The target is an RNA-binding protein from Bacillota.

Target sequence: MESSLKIGQLVCSKRGRDRGRFYLVLEIINETFVYLVDGEKRRMENPKPKNVKHLKAYPMVAENLASQWEAGQYSGNSEIRRVIAEFKQTLLNQESETRG

Starting minibinder sequence: SKEVIRYEEIMLAAVRGKVSRKPVEEAISKATPEEREELVELLEAREEVEKEAVELMKKDPSQKEKTIKLHEDIVNMIKEFINMIKSQ

All structures and binding effects described here are computed predictions, not measurements.

The first step compares E52F with the starting design, and the predicted advantage goes to the start by a wide margin. Binder E52, in helix 3, forms a salt bridge with target R42 and rests against target P49. Phenylalanine cannot keep that charge pair, a likely cause, although the variant cannot be placed reliably on the target.

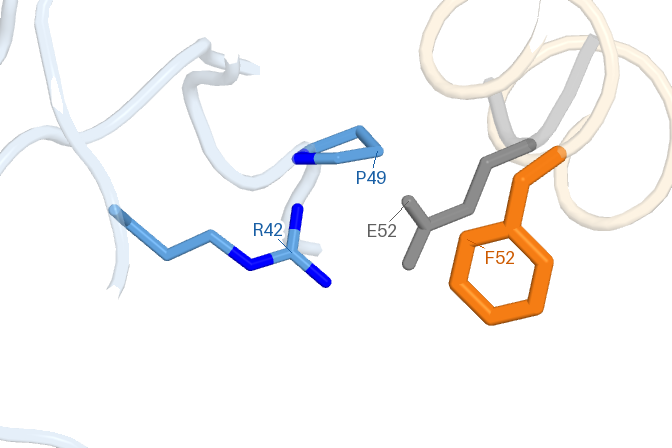
E52F overlaid on the earlier pose, with the old side chain in gray, the new one in orange, and target R42 and P49 in blue. Throughout, dashed lines are the polar contacts of just the one model drawn; some don't hold up in repeat predictions, and the text doesn't count them.

Grafting R46W onto the starting design greatly loosens its predicted grip. Binder R46, also in helix 3, pairs with target E27. Tryptophan removes the positive charge and adds a bulky ring, either of which could explain why no dependable complex emerges.

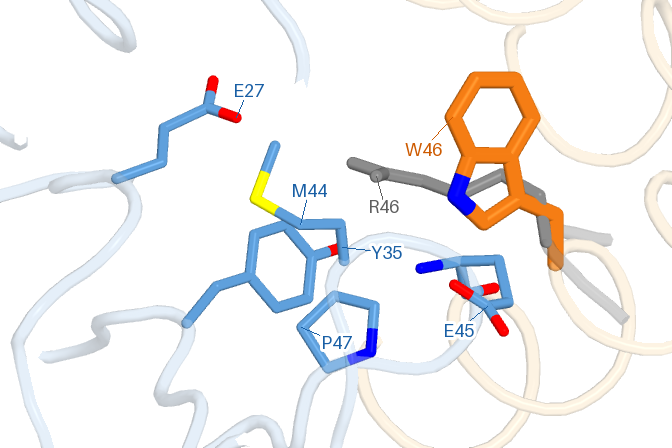
R46W with target E27, Y35, M44, E45 and P47.

For A53I with S62T, the computed outcome is strongly negative for binding. Binder A53 in helix 3 sits against target P49, while loop residue S62 only grazes target T32. The variant's placement is uncertain. Isoleucine, branched next to the backbone, may fit poorly at 53, but neither mutation is tested alone.

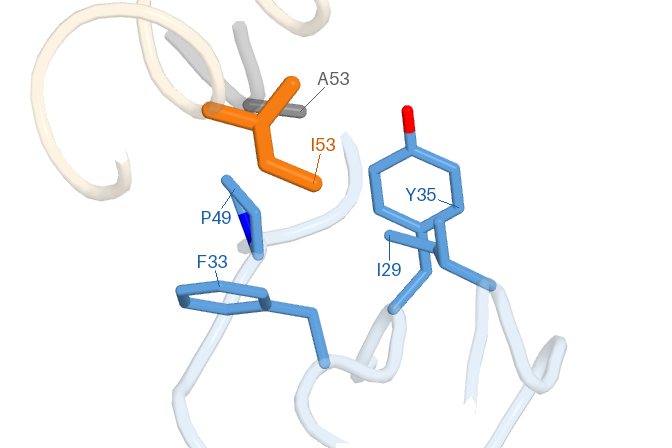
A53I with target I29, F33, Y35 and P49.

The binder bearing E8F far outperforms the start in predicted binding and becomes the best design so far. In helix 1, E8 hydrogen-bonds to target Y74, whereas F8 packs against both Y74 and target E45. Binder R46 also gains contact with target P47. The ring probably buries more of the tyrosine's surface than glutamate can.

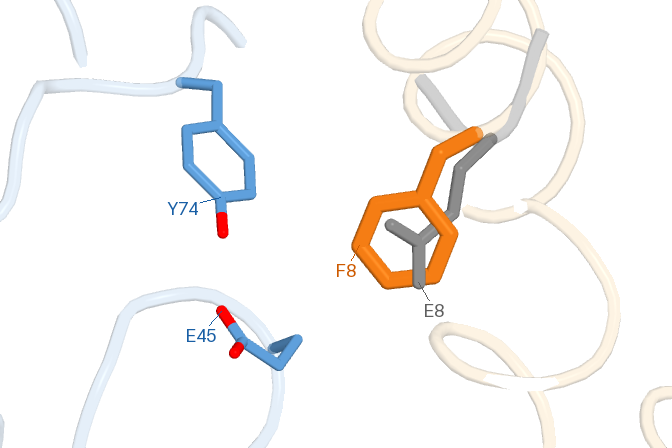
E8F with target E45 and Y74.

With R16Y and R46F added to the E8F design, predicted binding weakens sharply. Binder R16, in helix 1, and R46 both form salt bridges with target E27. The variant has no trustworthy pose, plausibly because two aromatic rings leave that carboxylate without its positive partners.

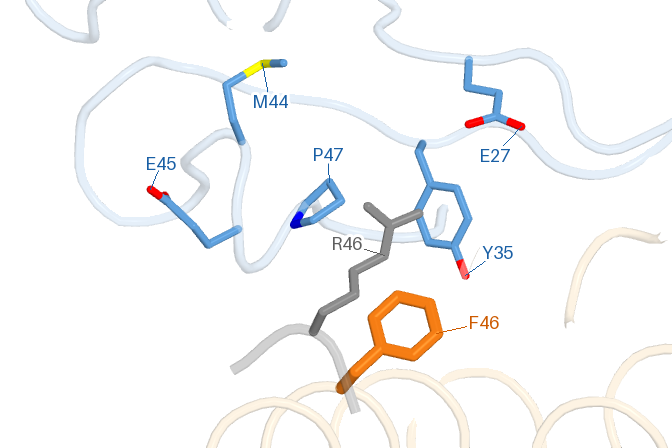
R46F with target E27, Y35, M44, E45 and P47.

The D60P variant is expected to bind about as tightly as the best design so far and is not kept. Binder D60, in the loop after helix 3, touches target F33 and hydrogen-bonds to target N51. Proline makes no lasting contact, and binder Q63 loses its bond to target T32, suggesting that these interactions add little on balance.

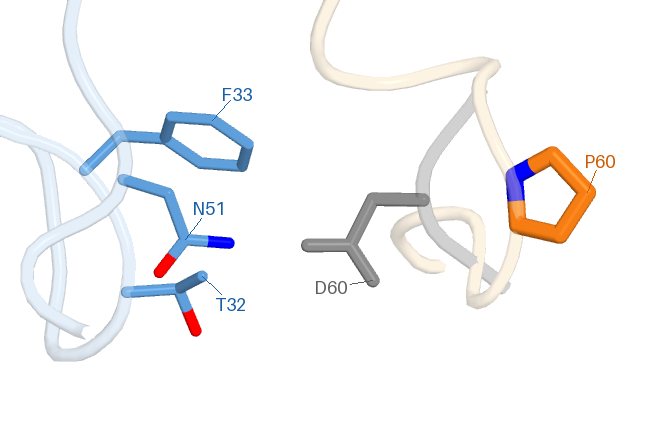
D60P with target T32, F33 and N51.

Setting R16D plus E50D against the best design so far leaves the variant at a large predicted disadvantage. In helix 3, D50 keeps the hydrogen bond that E50 makes to target Y35. D16, however, replaces a salt bridge with a negative charge beside target E27, and binder R46 loses contact with target P47. Repulsion is the likelier cause, though this step does not isolate it.

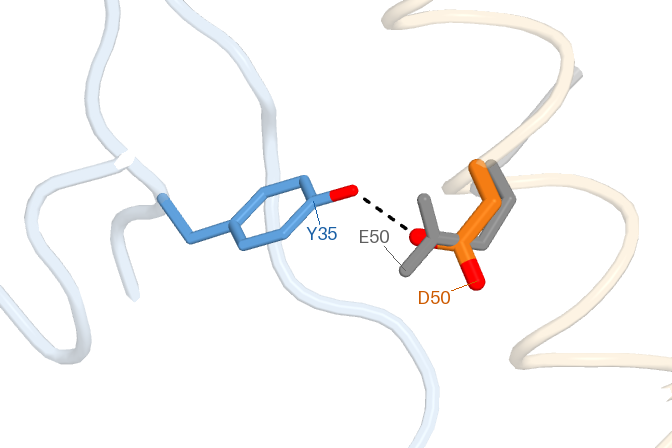
E50D with target Y35.

Introducing Q63N loosens the modelled grip. Binder loop residue Q63 hydrogen-bonds to target N30 and T32 and lies against target F33. Asparagine keeps the latter two contacts but loses N30, presumably because it is one carbon shorter. Binder D60 also comes off target F33.

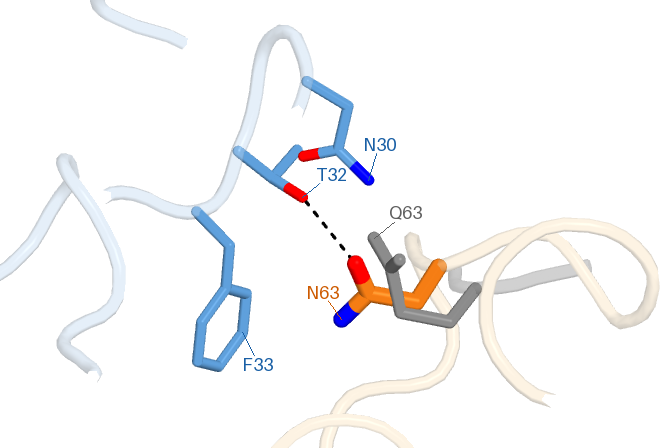
Q63N with target N30, T32 and F33.

For D60M, the computed outcome is positive for binding, and the mutation joins E8F in the best design so far. Methionine trades the hydrogen bond to target N51 for packing against target T32, F33 and N51. A flexible, nonpolar chain seems to suit the surface around this ring. Other contacts shift too: binder A53 reaches target F33, for example, while Q63 leaves it.

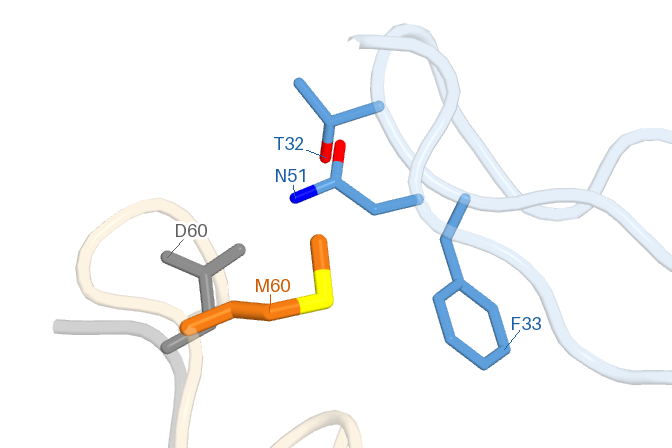
D60M with target T32, F33 and N51.

The binder bearing V49S and A53L, both in helix 3, is predicted to outperform the best design so far, and both mutations are carried forward. V49 packs against target N46, P47 and P49. Serine gives up P49 but adds contact with target Y35, a backbone hydrogen bond to it, and a hydrogen bond to the P47 backbone. L53 keeps alanine's contacts with target F33, Y35 and P49 and extends to I29. The gain may come from the new bonds, fuller coverage of this hydrophobic patch, or both.

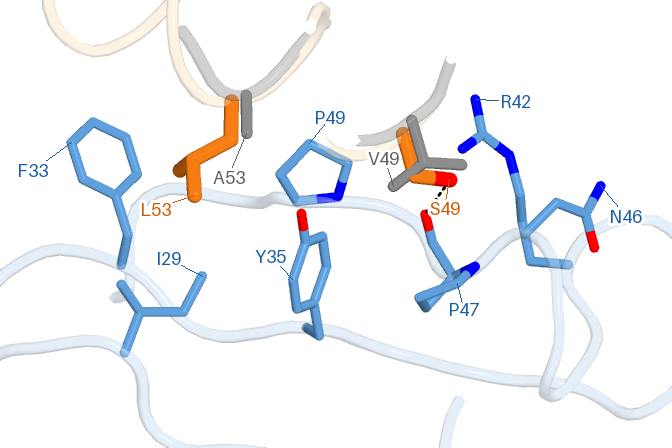
V49S and A53L with target I29, F33, Y35, N46, P47 and P49.

With L53T and M57V, modelled binding weakens. T53 hydrogen-bonds to target Y35 and still touches P49, but loses leucine's packing against target I29, F33 and Y35. Binder S49 and E50 each lose an interaction with Y35 too. Since V57 in helix 3 meets target F33 as methionine does, the exposed hydrophobic patch at 53 is the more plausible explanation.

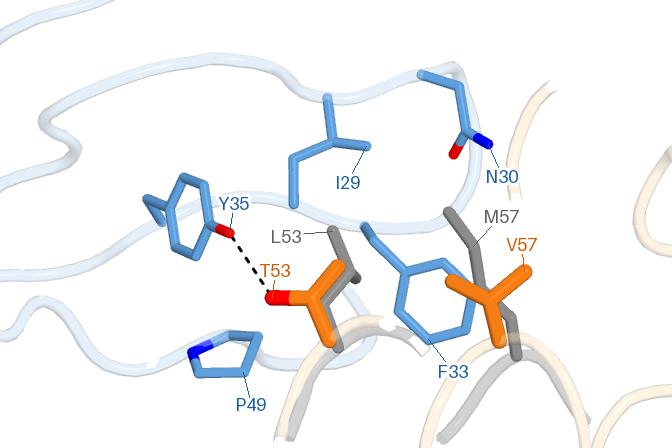
L53T and M57V with target I29, N30, F33, Y35 and P49.

The I5L variant may well bind as tightly as the best design so far, according to the prediction, and I5 stays. Both isomers lie against target Y74 from helix 1, apparently offering equivalent nonpolar surface.

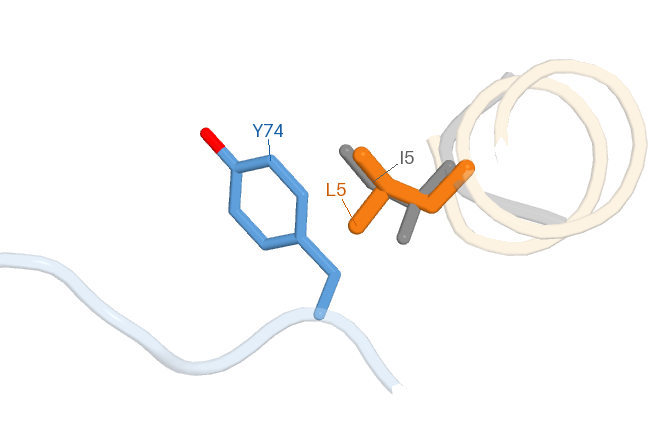
I5L with target Y74.

E50I versus the best design so far is a predicted tie, so E50 remains. The glutamate packs against and hydrogen-bonds to target Y35, which isoleucine hardly reaches. Binder S49 also loses its bond to Y35, while R46 exchanges its salt bridge to target E27 and its packing against target E45 for hydrogen bonds to the target backbone at M44 and E45. These new bonds may offset the losses.

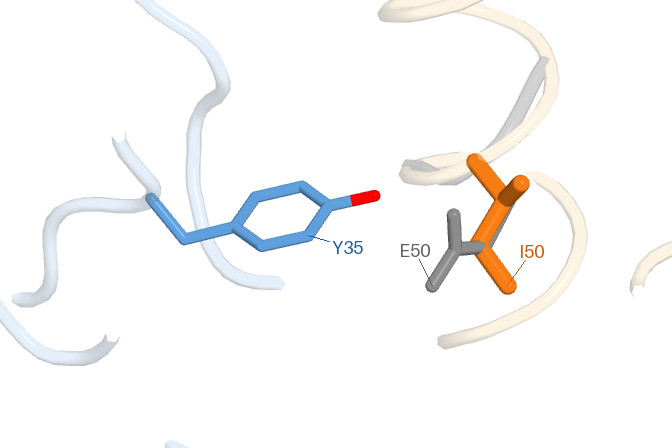
E50I with target Y35.

Grafting L56W onto the best design so far leaves its predicted grip essentially unchanged, and leucine stays. Binder L56 in helix 3 contacts target F33 and P49, while tryptophan contacts only F33. The broader ring may compensate for the missing contact.

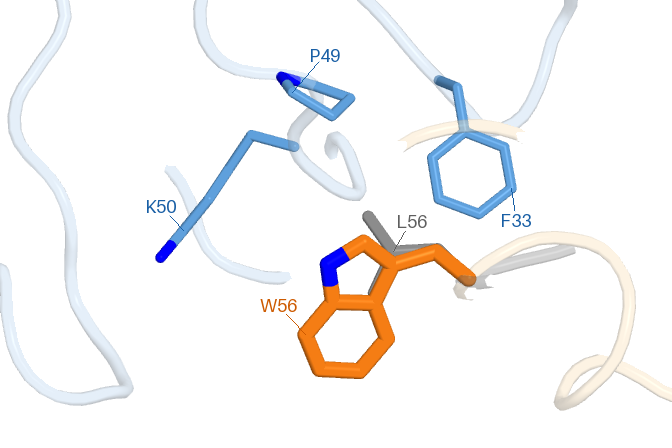
L56W with target F33, P49 and K50.

For S49W, the computed effect on binding is strongly negative. Binder S49 nestles against target Y35, N46 and P47, and with tryptophan no convincing binding arrangement is found. Both serine and valine are accommodated here, so crowding seems a better explanation than lost hydrogen bonds alone.

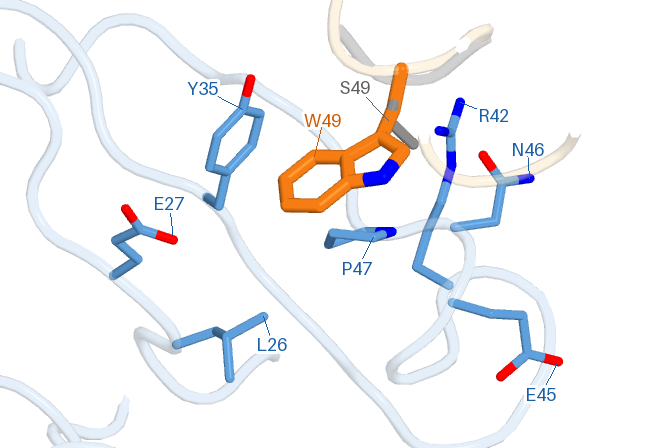
S49W with target residues including Y35, N46 and P47.

The binder bearing R16K performs like the best design so far in the prediction, and arginine is retained. Lysine preserves the salt bridge to target E27, suggesting that positive charge matters more here than the group carrying it.

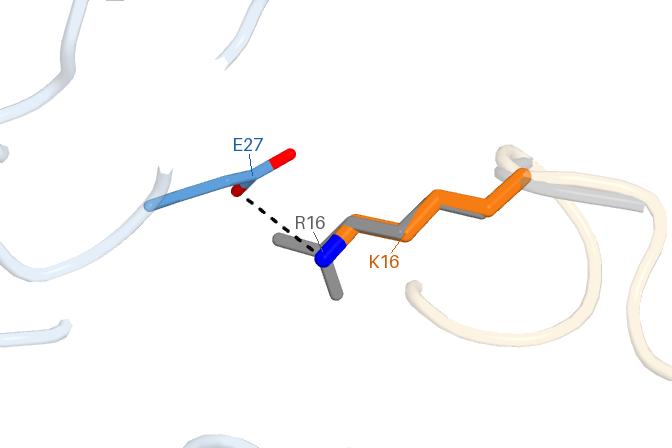
R16K with target E27.

With L56F, predicted binding holds steady, and the mutation is not adopted. Phenylalanine covers target F33 and P49 just as leucine does, so this position appears to accept several large hydrophobic side chains.

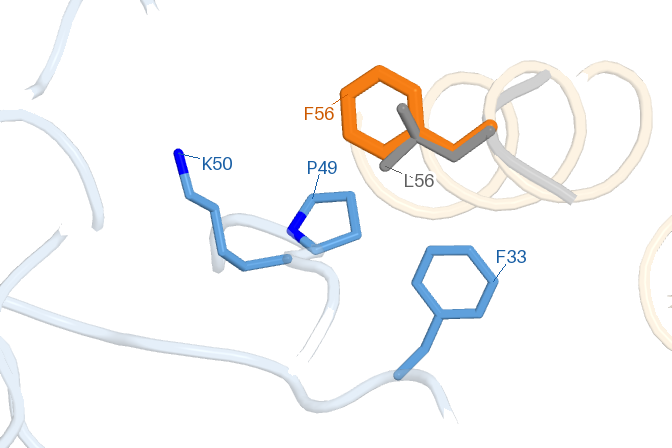
L56F with target F33, P49 and K50.

Taken together, L42K and M57H are expected to give binding about as tight as that of the best design so far, and neither is kept. In helix 3, K42 lies against target E45 as leucine does, with no salt bridge seen. H57 keeps methionine's contact with target F33 and adds a hydrogen bond to target N30, but binder Q63 loses its hold on both, so the changes may cancel.

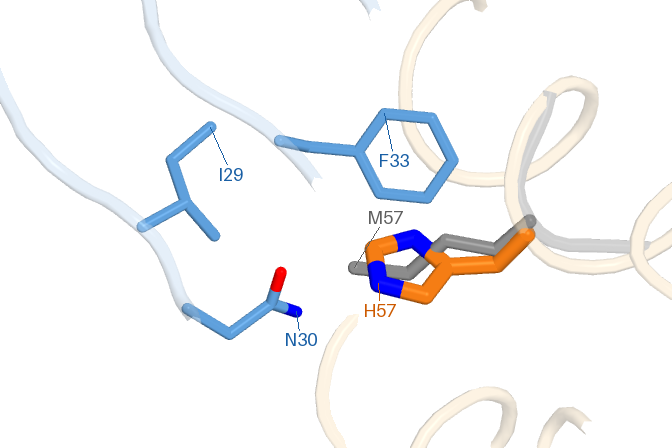
M57H with target I29, N30 and F33.

The best design overall carries E8F, V49S, A53L and D60M. Its interface is modelled with confidence, and its predicted binding is far better than that of the start.

Final sequence: SKEVIRYFEIMLAAVRGKVSRKPVEEAISKATPEEREELVELLEAREESEKELVELMKKMPSQKEKTIKLHEDIVNMIKEFINMIKSQ

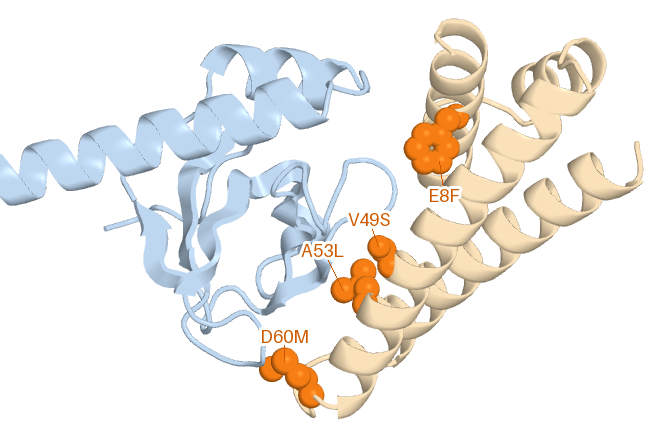
The final complex, with the target in pale blue, the binder in pale orange, and the side chains changed by E8F, V49S, A53L and D60M as orange spheres.

Against this target, the predictions favor nonpolar cover over two patches. Target Y74 takes phenylalanine at binder position 8, with isoleucine or leucine at 5. The surface around target I29, F33, Y35 and P49 takes leucine at 53, a large hydrophobic residue at 56 and methionine at 60. Leucine 53 is favored together with a small, hydrogen-bonding serine at 49, and glutamine is preferred to asparagine at 63.

The predictions also favor complementary charges: arginine or lysine at binder position 16 and arginine at 46 facing target E27, and glutamate at 52 facing target R42. Binder positions 42, 50 and 57 appear more tolerant. The predictions disfavor bulky aromatics at 46, 49 and 52 and, on the less certain evidence of paired mutations, a negative charge at 16 and isoleucine or threonine at 53.